Questions at the Interface: An Antibody Fv on an EVE Domain-Containing Protein

Target, a bacterial EVE domain-containing protein (its residues carry no prefix below): MSHWLFKSEPSTWGWKDQMAKGDAGEEWDGVRNYQARNFMRQMQVGDRGFFYHSQKEKAIVGIVEVIAPAHPDSTTDDDRWECVNIKAVCPVKTPVTLAMIKADPRLAEMVLVRSSRLSVQPVEPAEWAVICDMAGVPDL

Starting antibody Fv, heavy chain (H:) and light chain (L:), each numbered sequentially: VH: DVKLQESGGGLVQPGGSLKLSCAASGFTFGIRRLSWVRQTPEKRLEWVAYIGIPPSGTYYPDTVKGRFTISRDNAKNTLYLQMNSLKEDTAMYYCARVKREDRKRRSLDVWGAGTTVTVSS VL: DIQMTQSPSSLSASLGGKVTITCKASQDVRSRVAWYQHKPGKGPRLLIHYSSDRQPGIPSRFSGSGSGRDYSFSISNLEPEDIATYYCLQRFAPLTFGGGTKLEIK

This is the structural model for those sequences.
Amino acid sequence: MSHWLFKSEPSTWGWKDQMAKGDAGEEWDGVRNYQARNFMRQMQVGDRGFFYHSQKEKAIVGIVEVIAPAHPDSTTDDDRWECVNIKAVCPVKTPVTLAMIKADPRLAEMVLVRSSRLSVQPVEPAEWAVICDMAGVPDL
Amino acid sequence: DVKLQESGGGLVQPGGSLKLSCAASGFTFGIRRLSWVRQTPEKRLEWVAYIGIPPSGTYYPDTVKGRFTISRDNAKNTLYLQMNSLKEDTAMYYCARVKREDRKRRSLDVWGAGTTVTVSS
Amino acid sequence: DIQMTQSPSSLSASLGGKVTITCKASQDVRSRVAWYQHKPGKGPRLLIHYSSDRQPGIPSRFSGSGSGRDYSFSISNLEPEDIATYYCLQRFAPLTFGGGTKLEIK
């Protein structure tokens, strides 16, 4: 099982929107970055991820699950672009802010810290465990 | 022209089964998300099934879950609704296409003219 | 499930006039509201999506507005072709529709 992080602007597609879709979830469409697309190609059904609110909030607010592997992005005819489907699993008990992450030396190498513009990214197992503990989320 | 055309409606007894078809033309069917929506005799519209783009799944409201199955044949540009154990399911059934836009702006943008299902003893 | 309370259930208005239909959601639906025109023997026609965005080809006399729980749809300069039933739809959560408004032109 691999772990991921998905960034979204909460004013356009926030945790509330993701939760409201229930088990059907939604396509993570509109990604136009080759690196992010390549990460989506590595995802498997059942993989877990953090839902991260970008912009002013800059915090992990929920846990998501991959429910469909990479396939053509339905928002374009350009077959270079692919998306996965994700669903909401649960909110975190405590939002984990970017500031909290930057202050923790165990998370210093996290892609979120090093690549501010990468909207879909991997999370290492040790990083996942640290952040789940900070967030008050049971190991799932 | 973008077109959806339902067929397969009819009169069926309670407990019976019926399979609806929806023929699509004028767009790339295999990359579009689709739904079935029904209109009851009281003129209320109700969503009854959703199918994503493969490998995406299918989803149903509790009122039909376990009894209805949505499926698609992308080679034939056709959407299906298998309806089993029919009971309070009399309605006009529409197939509808999800608008190709980002996830915040999607709606059902093209509908068929509908096919009538009547459940009567 | 999110309930969409649409009013009025029916309307009668004069050619060239203006009508307004409202939908109130049981919770905040974040402007994920669409408006449909439905005529007998045809499928519903998408007019407005995302609260206020007109579908391509829809005349500017059709308009929508609202946010949160409260949404409105208006038709100005009514024409005979506007005789129909109109429905709101929320798509924030699993789809639910308003009860419909039957428009007649006298």

Every structure and every binding outcome here was predicted by computer; none was measured.

1. Q: In the parent sequence, L:R32 sits in CDR-L1, where its side chain hydrogen-bonds to the backbone of the target's T12 and forms a salt bridge with the target's D17. Does L:R32→M strengthen or weaken the complex with the target?
A: Weakens it, by a large predicted margin. The model no longer places the antibody reliably on the target, so M32's contacts can't be read. A likely reason is that methionine is uncharged and cannot pair with D17. The parent sequence stays as it was.

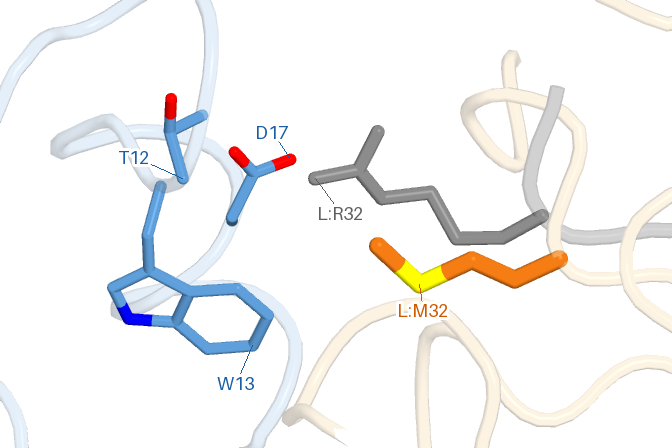
Close-up of L:R32→M with the target's T12, W13 and D17; the old side chain is gray, the new one orange and the target's residues blue. Only one of the repeated predictions is pictured each time, with dashes for its possible hydrogen bonds; a bond that most other predictions lack is treated as absent in the text.

2. Q: Three mutations arrive together: H:R106→Y in CDR-H3, and L:F92→W and L:P94→D in CDR-L3. In the parent sequence, H:R106 forms salt bridges with the target's E26, E27 and D29, L:F92 packs against K16, D17 and A20, and L:P94 only grazes A20. Could this trio weaken the interaction with the target?
A: Yes, it likely weakens it, and severely. The predicted placement is again unreliable, which leaves no new contacts to interpret. Tyrosine cannot replace arginine's positive charge beside three acidic residues, and that may contribute, but the trial cannot separate the three mutations. The parent sequence is unchanged.

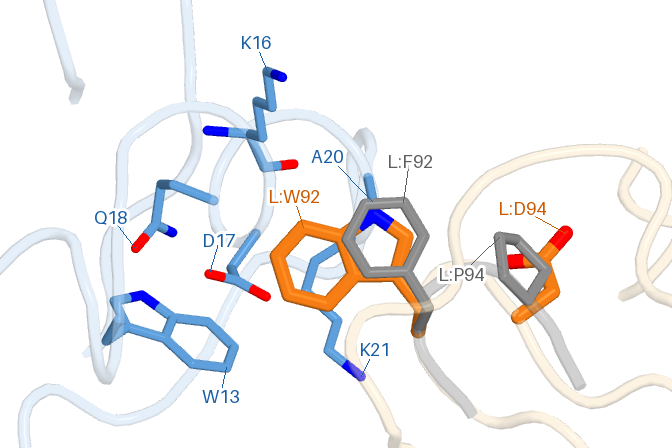
Close-up of L:F92→W and L:P94→D, laid onto the earlier design's pose, with the target's W13, K16, D17, Q18, A20 and K21.

3. Q: Four mutations now fall on residues at the edge of the contact area: H:I31→F (CDR-H1), H:P54→L (CDR-H2), H:E101→D (CDR-H3) and L:A93→L (CDR-L3). Their old side chains make only marginal contact: H:I31 with the target's S74 and D77, H:P54 with H71, H:E101 with D29 and T75, and L:A93 with A20. Would you expect the set to destabilise the binder–target complex?
A: Yes, the complex is likely destabilised, again by a wide margin. No dependable pose emerges, and the slight contacts of the old residues do not explain so large a loss. The parent sequence carries on without these mutations.

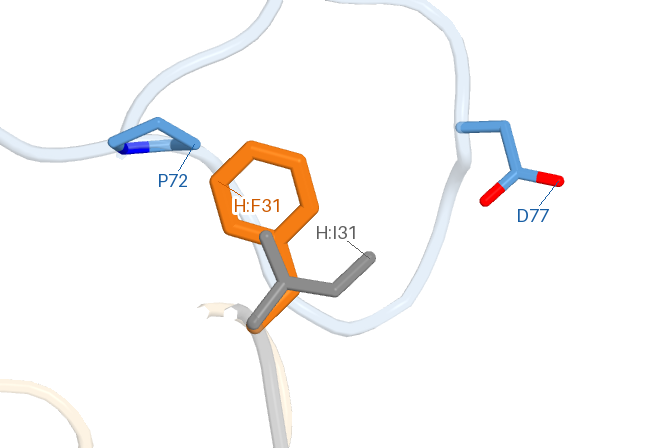
Close-up of H:I31→F, laid onto the earlier design's pose, with the target's P72 and D77.

4. Q: The same CDR-H1 position is tested alone. H:I31 is a greasy side chain that just reaches the target's S74 and D77. Does H:I31→H strengthen or weaken the complex with the target?
A: Strengthens it, plainly, in the prediction. H31 packs against P72, D77 and D79, and its side chain hydrogen-bonds to D79 and to the backbone of T76. Nearby, H:T28 gains a hydrogen bond to D77, while H:S56 loses its bond to N85. Histidine probably suits this spot because it is polar and can hydrogen-bond where isoleucine cannot. The parent sequence now carries H:H31.

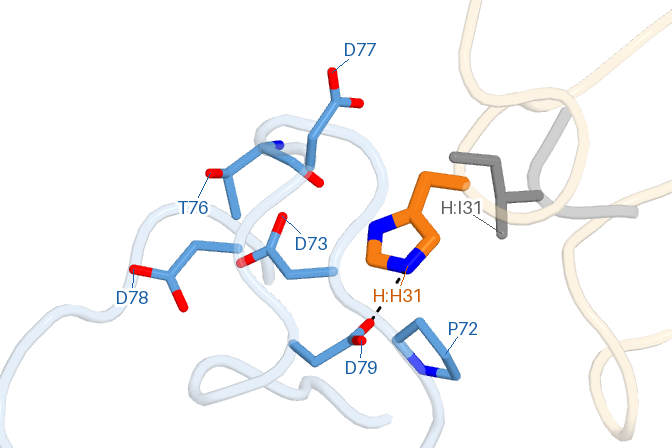
Close-up of H:I31→H with the target's P72, D73, T76, D77, D78 and D79.

5. Q: Back to CDR-L1, where L:R32 still holds its salt bridge with the target's D17 and its hydrogen bond to the backbone of T12. Could L:R32→G weaken the interaction with the target?
A: Yes, it likely weakens it, and by a lot. G32 makes no steady contact with the target. Elsewhere H:R33 picks up a salt bridge with D29 and H:S56 a hydrogen bond to E27, but H:T28 loses its contacts with D77 and H:H31 its bond to T76. Glycine has no side chain to offer D17, which probably matters here, just as the missing charge may have mattered with methionine. The parent sequence keeps L:R32.

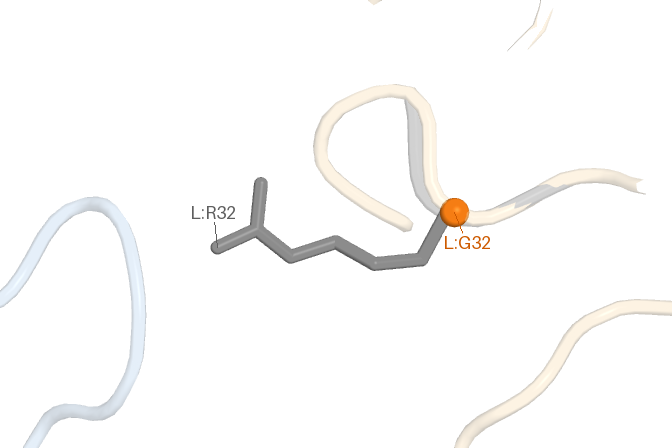
Close-up of L:R32→G, with the old binder laid onto the new pose; no target residue is close enough to be drawn.

6. Q: Three mutations come together: H:T28→K and H:R33→Q in CDR-H1, and L:P94→G in CDR-L3. In the parent sequence, H:T28 packs against and hydrogen-bonds to the target's D77, H:R33 forms salt bridges with E26 and E27 and packs against E27 and S74, and L:P94 barely meets A20. Would you expect them to destabilise the binder–target complex?
A: No, the complex is likely stabilised, by a clear step. K28 packs against D77, hydrogen-bonds to its backbone and forms a salt bridge with D79. Q33 gives up the salt bridges but hydrogen-bonds to E27 and S74, and G94 touches nothing steadily. A positive lysine beside acidic D77 and D79 is a plausible help, though the credit cannot be divided among the three. All of them join the parent sequence.

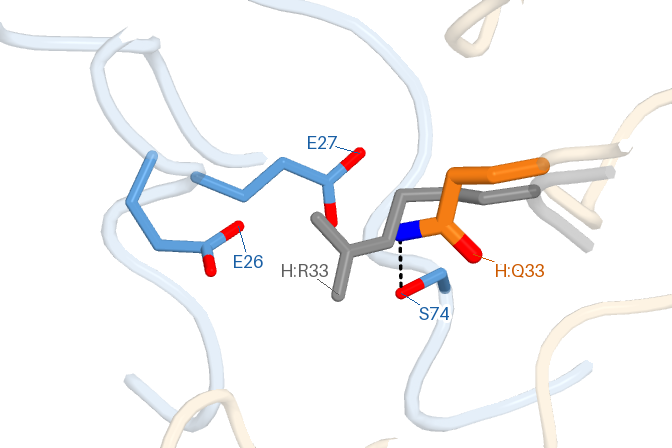
Close-up of H:R33→Q with the target's E26, E27 and S74.

7. Q: H:R106 in CDR-H3 now forms salt bridges with the target's E26, E27 and D29 and a hydrogen bond to S74. Does H:R106→P strengthen or weaken the complex with the target?
A: Weakens it, heavily, according to the model. P106 has no steady contact with the target. H:R103 also loses its packing and its backbone hydrogen bond to D29, and L:R91 loses its backbone hydrogen bond to K21. Proline is uncharged and cannot form salt bridges, the likeliest reason for the loss. The parent sequence retains H:R106.

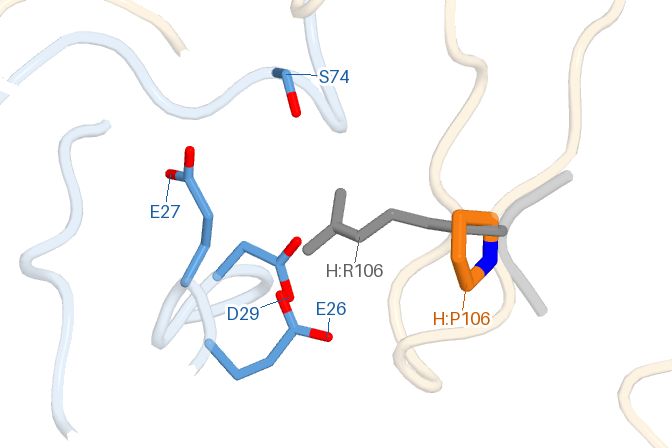
Close-up of H:R106→P with the target's E26, E27, D29 and S74.

8. Q: Four heavy-chain mutations are combined: H:P54→A and H:G57→I in CDR-H2, H:R100→K and H:K104→F in CDR-H3. In the parent sequence, H:P54 brushes the target's H71, H:G57 touches nothing steadily, H:R100 packs against T75 and T76 and forms a salt bridge with D77, and H:K104 packs against T12. Could they weaken the interaction with the target?
A: Unlikely; together they should strengthen it, and clearly. I57 packs against I67, A68 and N85, and F104 against both T12 and W13. K100 keeps the old packing and the salt bridge with D77, while A54 makes only marginal contact. Added nonpolar surface at 57 and 104 may explain the gain, but the set was not taken apart. All four enter the parent sequence.

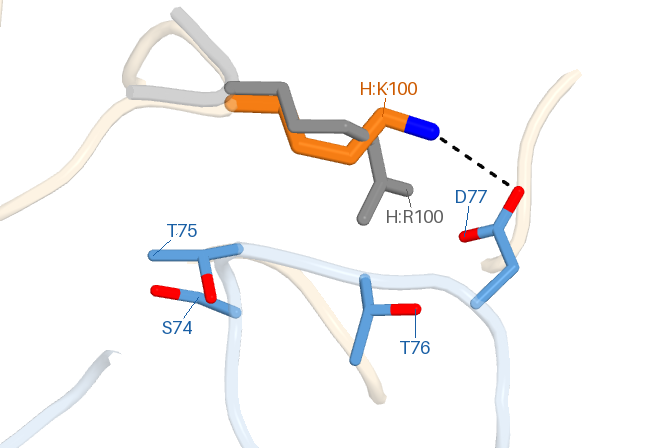
Close-up of H:R100→K with the target's S74, T75, T76 and D77.

9. Q: Another four: H:K28→P (CDR-H1), H:I53→K and H:Y59→P (CDR-H2), and H:R103→Y (CDR-H3). In the parent sequence, H:K28 packs against the target's D77 and bonds to its backbone, H:I53 packs against H71 and S74, and H:Y59 packs against A24. H:R103 packs against W13, E26, W28 and D29, and also holds D29 through a salt bridge and hydrogen bonds. Would you expect this group to destabilise the binder–target complex?
A: Yes, the complex is likely destabilised, by a large amount. The predicted pose is not dependable, so the new contacts stay unknown. Losing the positive charge at 103 beside D29 is one possible cause among four mutations. The parent sequence does not change.

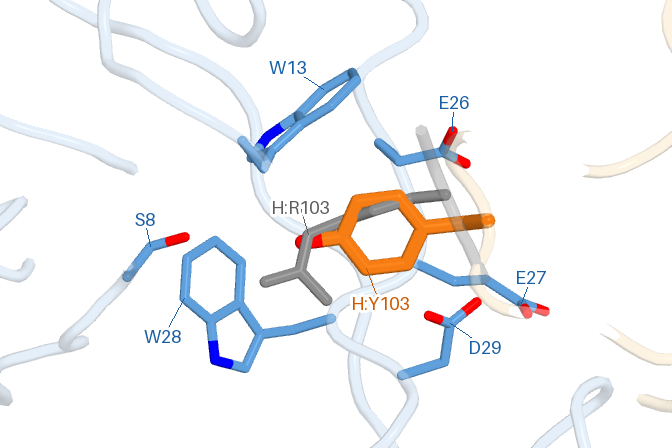
Close-up of H:R103→Y with the target's S8, W13, E26, E27, W28 and D29.

10. Q: H:I57→Y (CDR-H2), H:D102→Q and H:F104→K (CDR-H3), and L:G94→S (CDR-L3) are tried as a set. H:I57 packs against the target's I67, A68 and N85, H:F104 against T12 and W13; H:D102 only skims D29 and T75, and L:G94 has no steady contact. Does the set strengthen or weaken the complex with the target?
A: Weakens it, by a wide predicted margin. Y57 packs against A24 and I67 and bonds to the backbone of A24, but no longer packs against A68 or N85. K104 keeps T12 and loses W13, while Q102 and S94 change little. Less nonpolar packing may contribute, yet these modest shifts do not account for the size of the drop. The parent sequence stands.

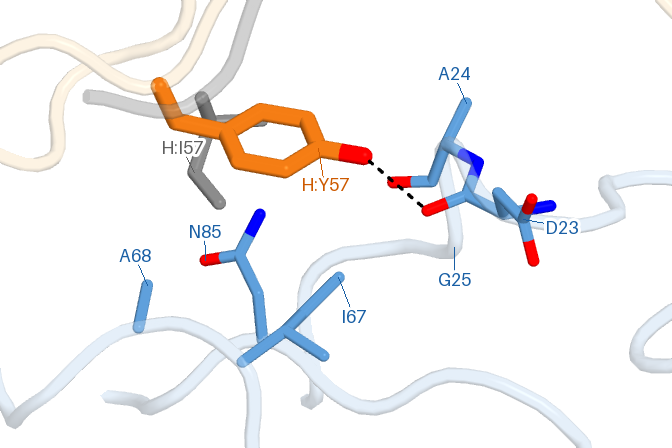
Close-up of H:I57→Y with the target's D23, A24, G25, I67, A68 and N85.

11. Q: L:F92 in CDR-L3 packs against the target's D17 and A20. Could L:F92→Y weaken the interaction with the target?
A: Unlikely; it should stay similar. Y92 keeps both packing contacts, hydrogen-bonds to D17, and makes a backbone hydrogen bond to K21. Tyrosine preserves the aromatic ring, which probably explains why little is lost, but the extra bonds bring no predicted gain. The parent sequence keeps phenylalanine.

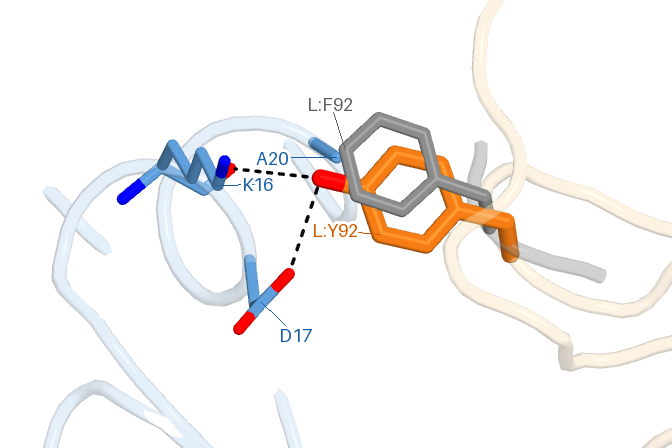
Close-up of L:F92→Y with the target's K16, D17 and A20.

12. Q: H:I53→V (CDR-H2) is joined by H:F104→K and H:R106→P (CDR-H3). In the parent sequence, H:I53 packs against the target's H71 and S74, H:F104 against T12 and W13, and H:R106 forms salt bridges with E26 and D29 and a hydrogen bond to S74. Would you expect the three to destabilise the binder–target complex?
A: Yes, the complex is likely destabilised, to a plain degree. V53 packs against H71 and P72, K104 barely meets W13, and P106 has no steady contact. The missing charge at 106 is a reasonable suspect, since proline there also did badly alone, but the shares remain unknown. The parent sequence is kept.

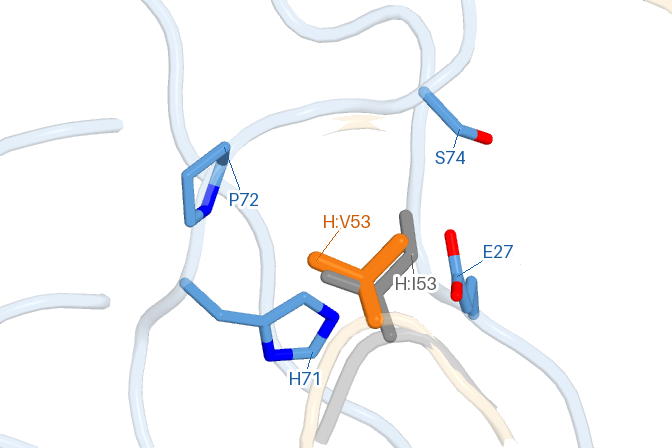
Close-up of H:I53→V with the target's E27, H71, P72 and S74.

13. Q: H:D102→V and H:R103→F in CDR-H3 come with L:R30→Q in CDR-L1. H:D102 only skims the target's D29 and T75. H:R103 packs against W13, E26, W28 and D29 and pairs with D29. L:R30 forms a salt bridge with D17, bonds to the backbone of P10, and packs against K16 and D17, although its charge lies close to that of K16. Does the trio strengthen or weaken the complex with the target?
A: Weakens it, greatly, in the prediction. F103 still packs against W13 and E26 but loses W28 and D29, Q30 barely reaches D17, and V102 is as marginal as before. Two positive charges that faced acidic residues are gone, which may be why, though the mutations are not separated. The parent sequence holds.

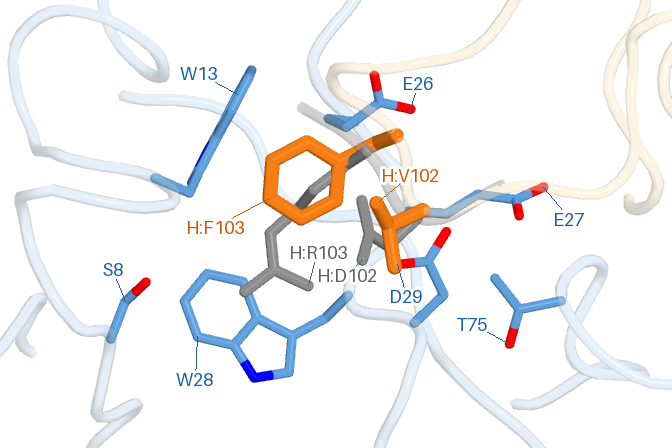
Close-up of H:R103→F and H:D102→V with the target's S8, W13, E26, E27, W28, D29 and T75.

14. Q: L:R30 is now tested alone, with its D17 salt bridge, its bond to the backbone of P10 and its uneasy closeness to K16 all in place. Could L:R30→D weaken the interaction with the target?
A: Yes, it likely weakens it, clearly though not drastically. D30 forms a salt bridge with K16 but sits near D17, which has the same negative charge. One attraction is exchanged for another, and the new repulsion together with the lost bond to P10 may tip the balance. The parent sequence keeps L:R30.

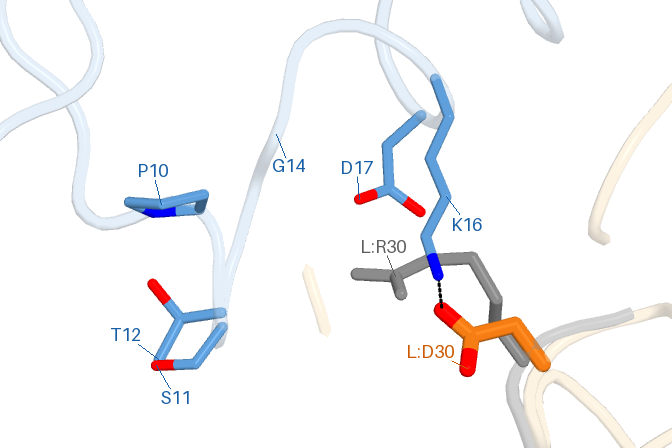
Close-up of L:R30→D with the target's P10, S11, T12, G14, K16 and D17.

15. Q: The same L:R30, with the same contacts, changes alongside two CDR-H3 residues that only skim the target's D29 and T75: the mutations are L:R30→Y, H:E101→R and H:D102→G. Would you expect them to destabilise the binder–target complex?
A: Yes, the complex is likely destabilised, by a plain margin. Y30 packs against K16 but loses the salt bridge with D17 and the bond to P10, while R101 and G102 remain marginal. L:R91 also loses its backbone hydrogen bond to K21. Tyrosine's lack of positive charge may matter, but the three changes came together. The parent sequence is not replaced.

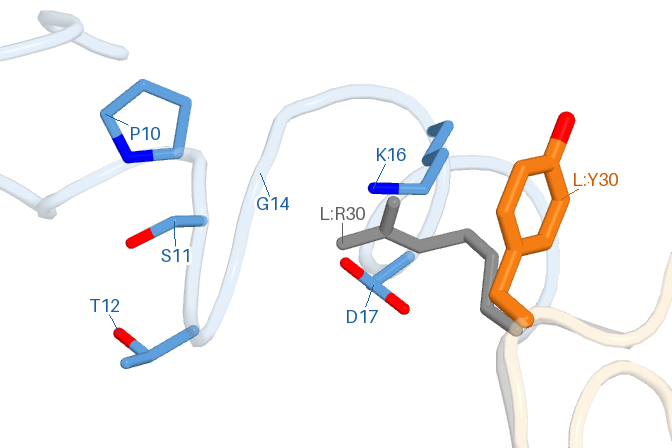
Close-up of L:R30→Y with the target's P10, S11, T12, G14, K16 and D17.

The best design overall is therefore the parent sequence formed in trial 8, predicted to bind far better than the starting antibody. It carries H:T28→K, H:I31→H, H:R33→Q, H:P54→A, H:G57→I, H:R100→K, H:K104→F and L:P94→G.

Final antibody Fv, heavy and light chains: VH: DVKLQESGGGLVQPGGSLKLSCAASGFKFGHRQLSWVRQTPEKRLEWVAYIGIAPSITYYPDTVKGRFTISRDNAKNTLYLQMNSLKEDTAMYYCARVKKEDRFRRSLDVWGAGTTVTVSS VL: DIQMTQSPSSLSASLGGKVTITCKASQDVRSRVAWYQHKPGKGPRLLIHYSSDRQPGIPSRFSGSGSGRDYSFSISNLEPEDIATYYCLQRFAGLTFGGGTKLEIK

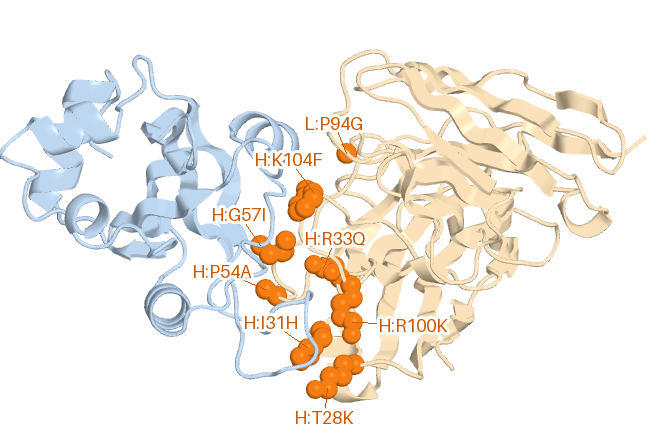
The whole final complex, with the target pale blue, the binder pale orange, and the side chains that differ from the start shown as orange spheres.

What does this target want from a binder? The predictions favor positive side chains facing its acidic patches. The clearest cases are L:R32 beside D17, where both methionine and glycine fail, and H:R106 beside E26 and D29, where proline fails alone. L:R30 also appears best left as arginine: aspartate alone is worse, and glutamine and tyrosine fare badly in company. H:R103 looks important for D29, but its replacements were never tested alone. At H:100, lysine keeps arginine's salt bridge with D77.

In CDR-H1, a polar side chain that can hydrogen-bond is favored at H:31, where histidine alone brings a gain near D77 and D79. Lysine at H:28 and glutamine at H:33 belong to a successful group, so their separate worth is unknown. Nonpolar side chains seem to suit H:57, near I67 and A68, and H:104, near T12 and W13, with the same caution. At L:92 an aromatic ring packs against D17 and A20, and phenylalanine and tyrosine are predicted to serve about equally well.

What the predictions advise against is removing positive charge beside D17, E26 or D29, or placing a negative charge next to D17. They also counsel care at positions with little contact, because changes there accompanied large losses that the contacts do not explain.